# Editing a minibinder against an MmcQ/YjbR family protein

The target is a bacterial MmcQ/YjbR family DNA-binding protein.

Target sequence: MSLLTLEEIKATCLAKAGSSAGYPFGEGTLVFKVLDRMFALISEDENPLRLNLKCDPEDAQALRAQYPAIIPGYHMNKRHWNSLLLDGSLPEKLVHELIDHSYQLVVAKMSQAQQRKLRAVDRGS

Starting binder: QISPEEYFRRRMERSRRELERGLEDVRENGSLTPETRRALEARYERRLRQIRQGKALMEKWASE

Structure prediction before any mutation:
Amino acid sequence: MSLLTLEEIKATCLAKAGSSAGYPFGEGTLVFKVLDRMFALISEDENPLRLNLKCDPEDAQALRAQYPAIIPGYHMNKRHWNSLLLDGSLPEKLVHELIDHSYQLVVAKMSQAQQRKLRAVDRGS
Amino acid sequence: QISPEEYFRRRMERSRRELERGLEDVRENGSLTPETRRALEARYERRLRQIRQGKALMEKWASE
Repeated sequence: MSLLTLEEIKATCLAKAGSSAGYPFGEGTLVFKVLDRMFALISEDENPLRLNLKCDPEDAQALRAQYPAIIPGYHMNKRHWNSLLLDGSLPEKLVHELIDHSYQLVVAKMSQAQQRKLRAVDRGS
Repeated sequence: QISPEEYFRRRMERSRRELERGLEDVRENGSLTPETRRALEARYERRLRQIRQGKALMEKWASE
């Protein structure tokens, strides 16, 4: 049994400053974005749930070597994206850290103006 | 094995067709109250807007 539910993952992602969710690629794939960039996708209709996250390429390779439930991103850029199979084998703390890592990687590539917008939104939360 | 762009493009097209059919069905359903019809139409139209935004999102993602 998975330690993390779909609703818990959604709440974690949506707590990130400036985040939003929707189905821009159609039913069954929930996409989380910050401003105009994706940082997480969930295949909601799969069992176990599949959570796709951006990851630094070297970290991604190391995670795949350590955790069978972490695999190269399916239908994603395999160098920069992992798929996490939420089958209960991954520590809950690790999943939360990887969500944050993905969000931070996306924000770090944004312009200083965009980052200032996110700080302003965070203050209003 | 298909590319990430082709995979999502196919999903978007399928979703668009289904949403357009659903919107047409709602508009032609004489059994709906005006309030219910308006609410359902708004839901379909919101989802179609998301599909339109998905193209730009995918293009930005692909350029990264």

All structures and binding changes here are computed predictions, not lab measurements.

## Trial 1

Q: Do the binder edits Met12 to Tyr and Gly54 to Met compromise recognition of the target?

A: Yes, predicted recognition falls sharply, with no reliable pose. In the starting design, our template, Met12 rests on the target's Phe25, and Gly54 grazes its Pro24 and Phe25. Either larger side chain may crowd that loop.

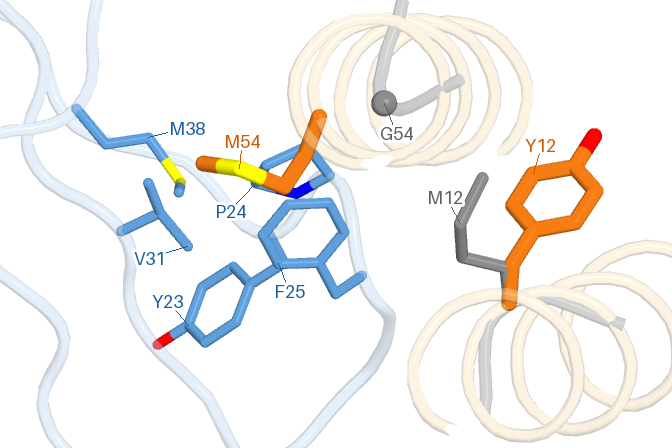
Met12 to Tyr and Gly54 to Met overlaid on the template's pose, with old side chains gray, new ones orange and target residues, including Pro24 and Phe25, blue. In every panel, a dashed line is a polar contact in that particular model; a bond that most other predictions lack is treated as absent in the text.

## Trial 2

Q: How would changing the binder's Glu64 to Asp affect the interaction?

A: It likely wouldn't change it, so the template stays. Glu64 forms salt bridges with the target's Arg37 and Lys54, while the shorter Asp only brushes its Lys54 and His80. Those bridges appear dispensable.

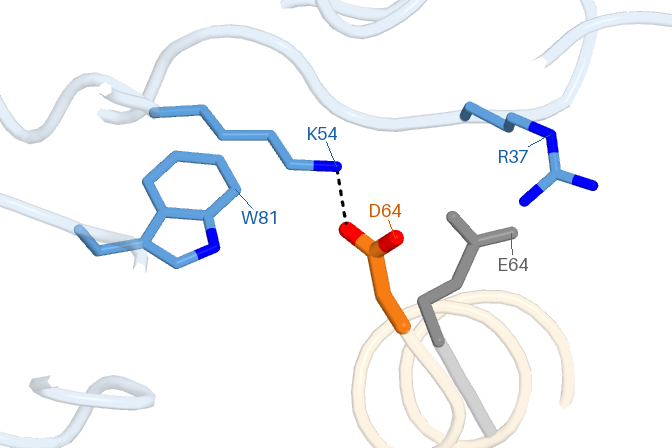
Glu64 to Asp beside target Arg37, Lys54 and Trp81.

## Trial 3

Q: Do Tyr7 to Gln and Gly54 to Trp leave the binder's grip unchanged?

A: No, predicted binding drops steeply, and the pose becomes uncertain. Gln removes a ring that lies against the target's His75, while Trp adds bulk beside its Pro24 and Phe25. Either could be responsible.

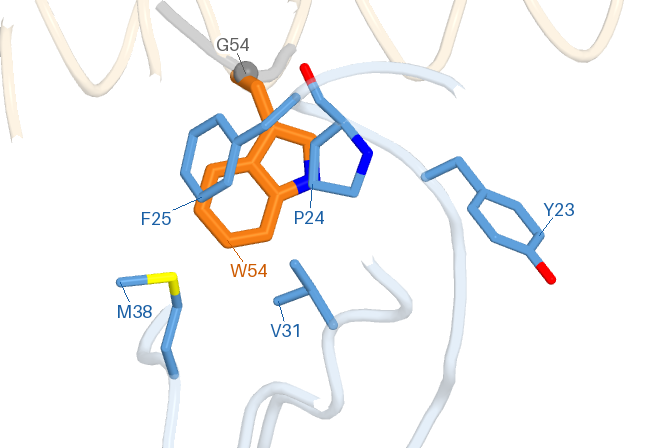
Gly54 to Trp overlaid on the template's pose, near target Pro24 and Phe25.

## Trial 4

Q: What do the binder edits Arg11 to Lys and Glu64 to Lys do to recognition?

A: Predicted recognition suffers badly, and no placement is convincing. Arg11 hydrogen-bonds to the target's Thr29 and Glu27 backbone, which Lys may not reproduce. The new Lys64 may also be repelled by the target's positive Arg37 and Lys54.

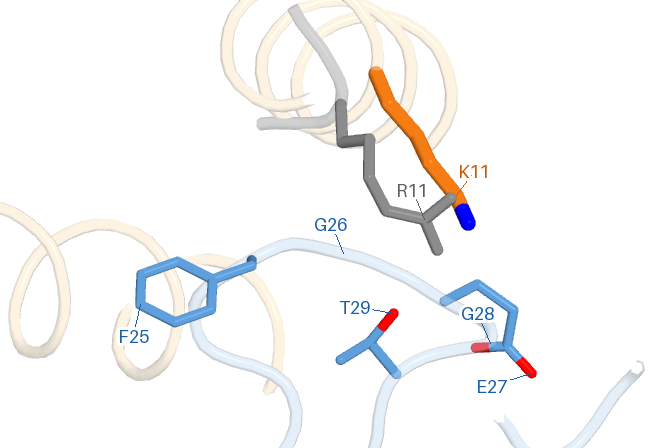
Arg11 to Lys overlaid on the template's pose, near target Glu27 and Thr29.

## Trial 5

Q: Does Gln50 to Met improve this binder's affinity?

A: No, predicted affinity drops, and the pose is in doubt. Gln50 hydrogen-bonds to the backbone of the target's Tyr23. Met is similar in size but lacks the amide, suggesting this spot needs a polar partner.

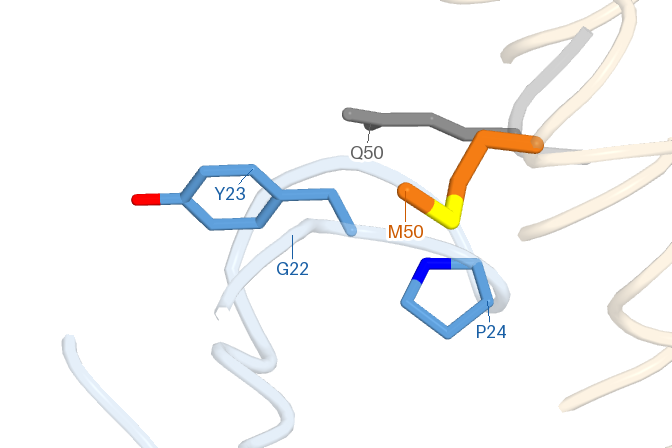
Gln50 to Met beside target Gly22, Tyr23 and Pro24.

## Trial 6

Q: Does the binder edit Met58 to Ala tend to improve or spoil binding?

A: It is predicted to spoil it, leaving no dependable pose. Met58 leans on the target's Phe25, and Ala is probably too short to cover that hydrophobic ring.

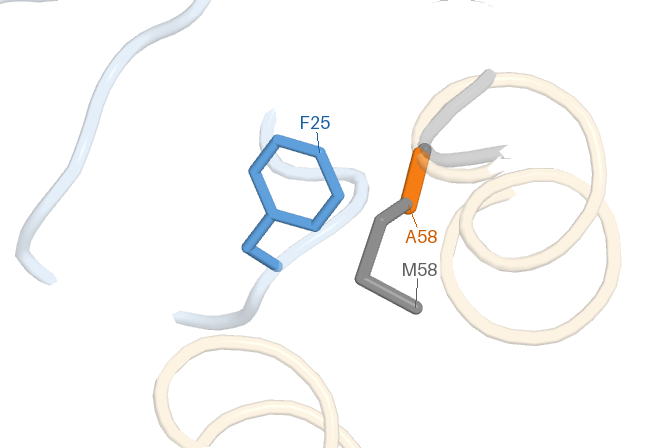
Met58 to Ala beside target Phe25.

## Trial 7

Q: Do the binder edits Pro4 to Phe and Leu57 to Gln compromise recognition?

A: Yes, modelled recognition declines, with an unsettled pose. Pro4 touches the target's His75, and Leu57 nestles among its Pro24, Phe25, Lys33, Arg37 and Met38. Polar Gln may suit that partly greasy patch poorly, though Phe4 could also contribute.

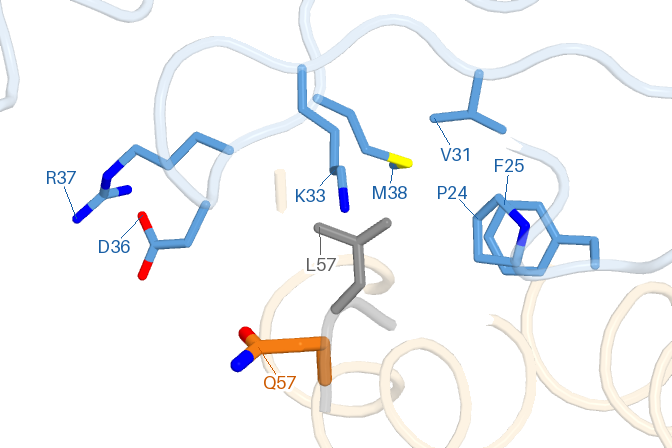
Leu57 to Gln among target Pro24, Phe25, Lys33, Arg37 and Met38.

## Trial 8

Q: How would the binder edits Glu59 to Pro and Lys60 to Leu change the interaction?

A: They are predicted to weaken it greatly, and no clear pose emerges. Glu59 has no lasting target contact, but Pro could disrupt the binder's second helix. Leu cannot keep Lys60's salt bridge to the target's Asp36.

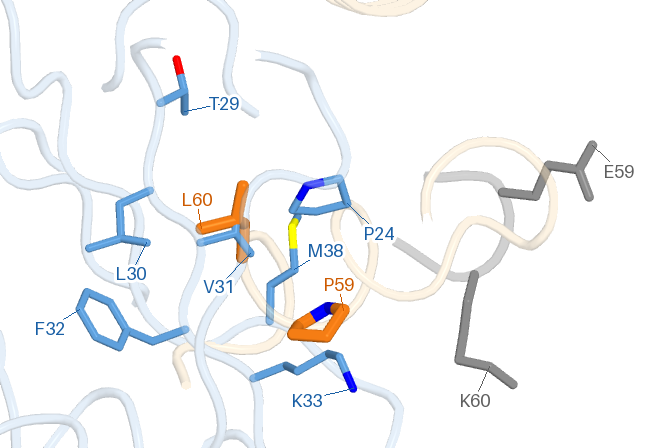
Glu59 to Pro and Lys60 to Leu overlaid on the template's pose, with target Pro24, Lys33 and Met38.

## Trial 9

Q: Is binding unchanged by the binder edits Tyr7 to Gln and Leu57 to Ala?

A: No, computed binding falls a long way, with no trustworthy pose. The pair removes both the ring against the target's His75 and most of the side chain between its Phe25 and Met38. Lost packing is a plausible cause.

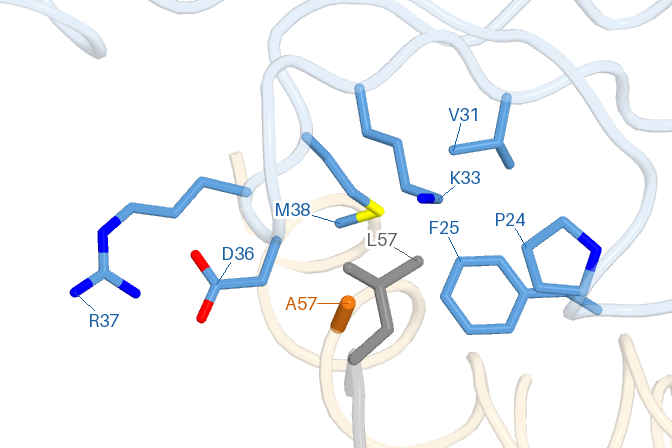
Leu57 to Ala overlaid on the template's pose, near target Pro24, Phe25 and Met38.

## Trial 10

Q: What do the binder edits Phe8 to Trp and Arg11 to Lys do to recognition?

A: Predicted recognition improves, and this becomes the template. Phe8 sits against the target's Phe25, His75 and Met76. Trp keeps the first two, reaches the target's Thr29 and Leu41, and hydrogen-bonds to its His75 backbone. Lys11 makes only glancing contacts in place of Arg's hydrogen bonds. The larger ring, with its NH donor, is the likelier source of the gain, but it is not tested alone.

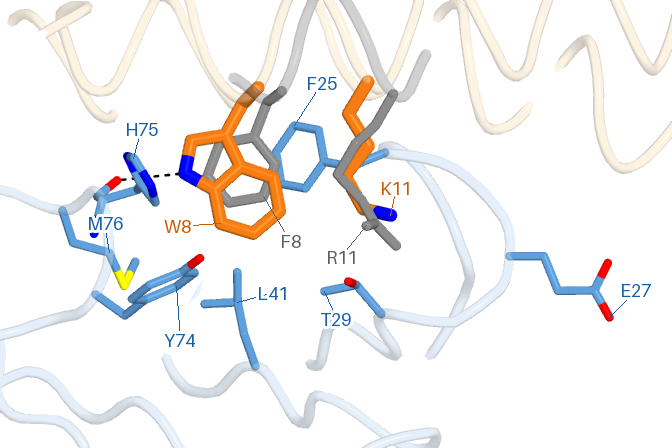
Phe8 to Trp and Arg11 to Lys near target Phe25, Thr29, Leu41 and His75.

## Trial 11

Q: Do Lys11 to Phe and Leu57 to His improve the binder's affinity?

A: No, predicted affinity plunges, and the pose is unreliable. Phe puts a nonpolar ring near the target's Glu27 and Thr29, while His puts a polar one where Leu57 meets its Pro24 and Met38. Either mismatch could matter.

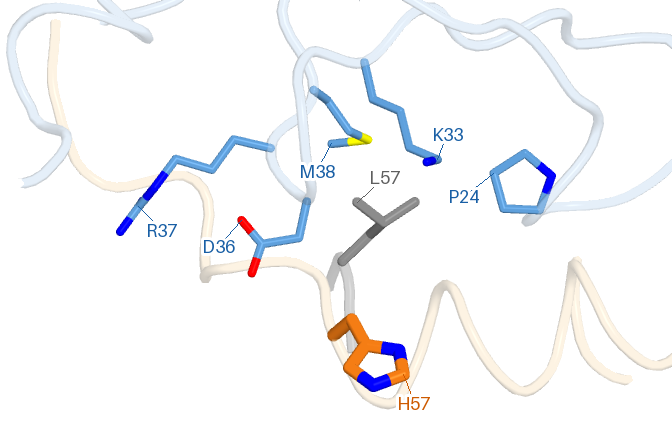
Leu57 to His overlaid on the template's pose, near target Pro24, Lys33 and Met38.

## Trial 12

Q: Do the binder edits Tyr7 to His and Arg47 to Met tend to help or spoil binding?

A: They are predicted to spoil it severely, leaving the placement unclear. Tyr7 contacts the target's His75 and Arg47 its Tyr23. The smaller ring may pack less well, and Met removes a positive charge near the target's Glu27.

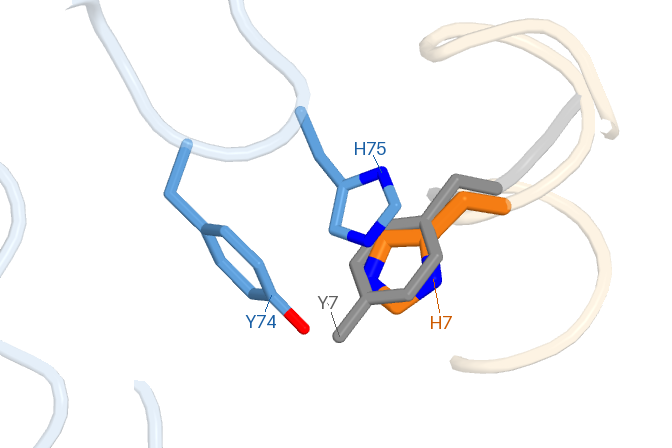
Tyr7 to His beside target Tyr74 and His75.

## Trial 13

Q: Do the binder edits Lys60 to Ile and Glu64 to Arg compromise recognition?

A: Yes, predicted recognition is compromised. Ile60 touches the target's Asp36 and Arg37 but loses the salt bridge to Asp36. Arg64 gives up the bridges to the target's Arg37 and Lys54, merely skimming its Asn77. Since trial 2 tolerates losing those two, the missing Lys60 or the positive charge at 64 seems more to blame.

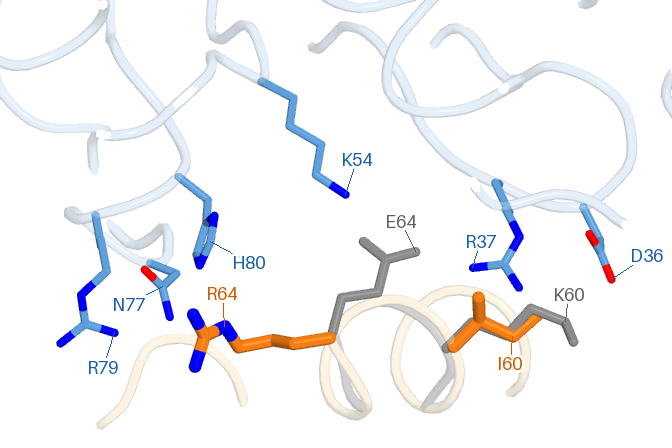
Lys60 to Ile and Glu64 to Arg near target Asp36, Arg37, Lys54 and Asn77.

## Trial 14

Q: How would the binder edits Lys11 to Arg and Met12 to Ala change the interaction?

A: They likely wouldn't change it, and neither is kept. Arg11 regains its hydrogen bond to the target's Thr29, and Ala12, like Met, touches its Phe25. The binder's Tyr7 also picks up the target's Tyr74. Small gains and losses may cancel.

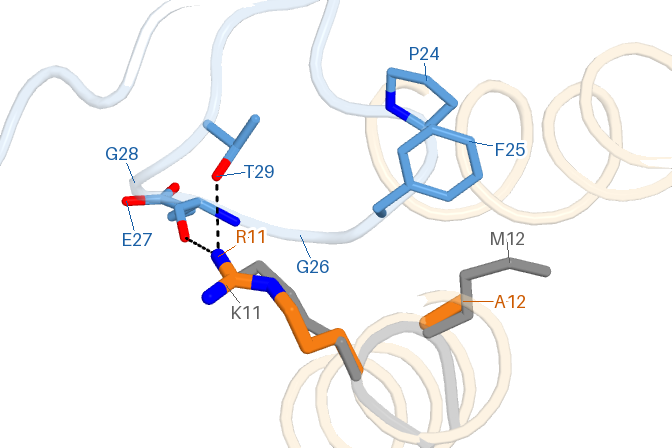
Lys11 to Arg and Met12 to Ala near target Phe25, Glu27 and Thr29.

## Trial 15

Q: Do the binder edits Gln50 to Asp and Gln53 to Glu leave binding unchanged?

A: No, predicted binding goes up, and both join the template. Asp50 preserves the hydrogen bond to the target's Tyr23 backbone and the contact with its Gly22, and now packs against Tyr23 too. Gln53 has no regular partner, whereas Glu53 forms a salt bridge with the target's Lys33. Either edit, or both, may supply the gain.

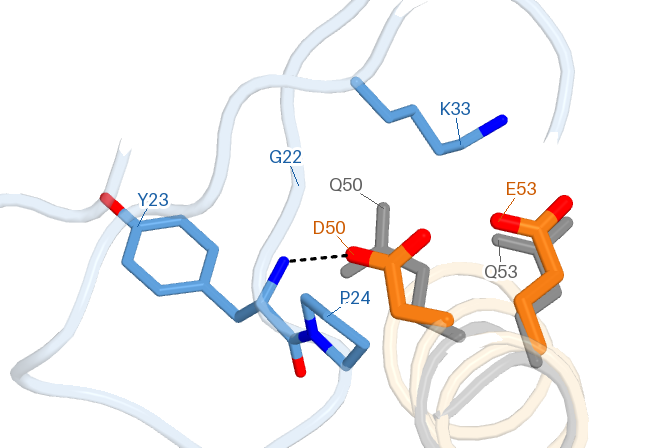
Gln50 to Asp and Gln53 to Glu beside target Gly22, Tyr23 and Lys33.

## Trial 16

Q: What do the binder edits Lys11 to Arg and Gly54 to Tyr do to recognition?

A: Predicted recognition suffers. Arg11 trades a hydrogen bond with the target's Glu27 backbone for bonds to its Phe25 backbone and Thr29. Where Gly made little contact, Tyr54 hydrogen-bonds to the target's Gly22 and Val31 backbones and presses on its Pro24 and Lys33. However, the binder's Leu57 loses those last two partners, and its Asp50 stops packing against the target's Tyr23. Bulk at 54 may displace useful neighbours.

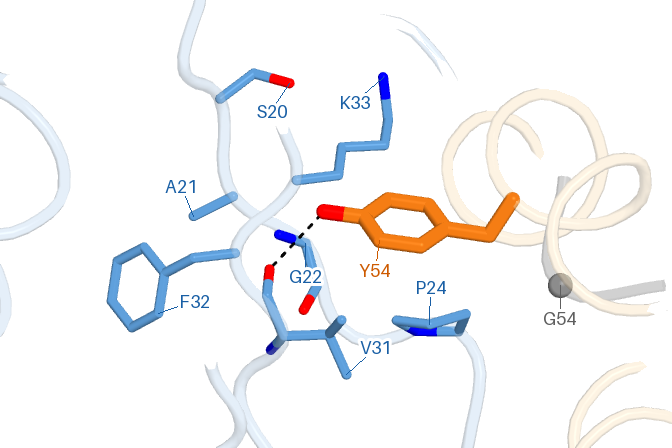
Gly54 to Tyr near target Gly22, Pro24, Val31 and Lys33.

## Trial 17

Q: Does Glu64 to Tyr improve the binder's affinity?

A: Yes, predicted affinity improves, giving a new template. Glu's salt bridges to the target's Arg37 and Lys54 give way to a ring lying against its Arg37 and Met38. Tyr64 hydrogen-bonds to the Met38 backbone, and its own backbone bonds to the target's Trp81. The binder's Ser63 gains a hydrogen bond to the target's Arg37, though its Trp61 loses contact with Trp81. Aromatic packing with hydrogen bonds seems to suit this site better than charge pairing.

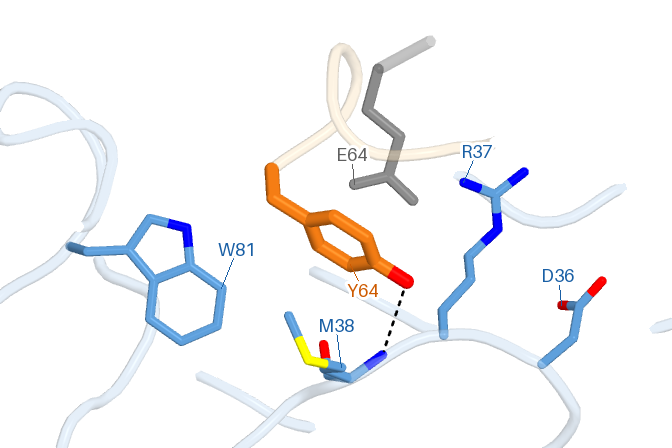
Glu64 to Tyr, with the old binder overlaid on the new pose, beside target Arg37, Met38 and Trp81.

## Trial 18

Q: Do the binder edits Lys11 to Met and Met12 to Ala tend to improve or spoil binding?

A: They are predicted to spoil it. Met11 loses Lys's hydrogen bond to the target's Glu27 backbone and only grazes its Phe25, which Ala12 still touches. The binder's Trp8 and Leu57 also lose the target's Met76 and Phe25, respectively. Ala12 is tolerated alongside Arg11 in trial 14, so the missing donor at 11 is the likelier cause.

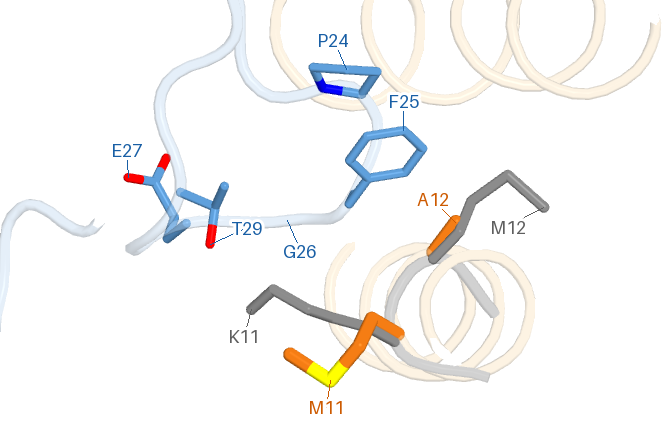
Lys11 to Met and Met12 to Ala near target Phe25 and Glu27.

## The resulting design

The best design comes from trial 17 and carries Phe8 to Trp, Arg11 to Lys, Gln50 to Asp, Gln53 to Glu and Glu64 to Tyr. It is predicted to bind far better than the start, with a confidently modelled interface.

Final binder: QISPEEYWRRKMERSRRELERGLEDVRENGSLTPETRRALEARYERRLRDIREGKALMEKWASY

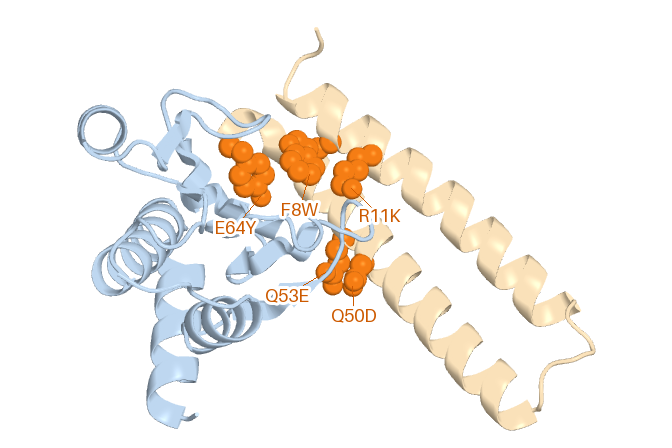
The final complex, with the target pale blue, the binder pale orange and side chains that differ from the start as orange spheres.

## What this target wants

The predictions favor hydrophobic cover for the target's Phe25, Met38, His75 and Met76, supplied by the binder's Pro4, Tyr7, Trp8, Leu57, Met58 and Trp61, with Met12 apparently more negotiable. They also favor Tyr at binder position 64, against the target's Arg37 and Met38.

Around that core, they favor polar partners on the binder: Lys or Arg at 11 for the target's Glu27 and Thr29 region, Arg47 for its Tyr23 and Glu27, a hydrogen-bonding Asp50 for its Tyr23 backbone, Glu53 for its Lys33 and Lys60 for its Asp36.

In the binder, the clearest things to avoid are Met at 50 and Ala at 58, each tested alone. Paired edits also argue, less firmly, against replacing Tyr7 or Leu57, bulk at 54, nonpolar side chains at 11 or 60, proline inside the second helix and positive charge at 64.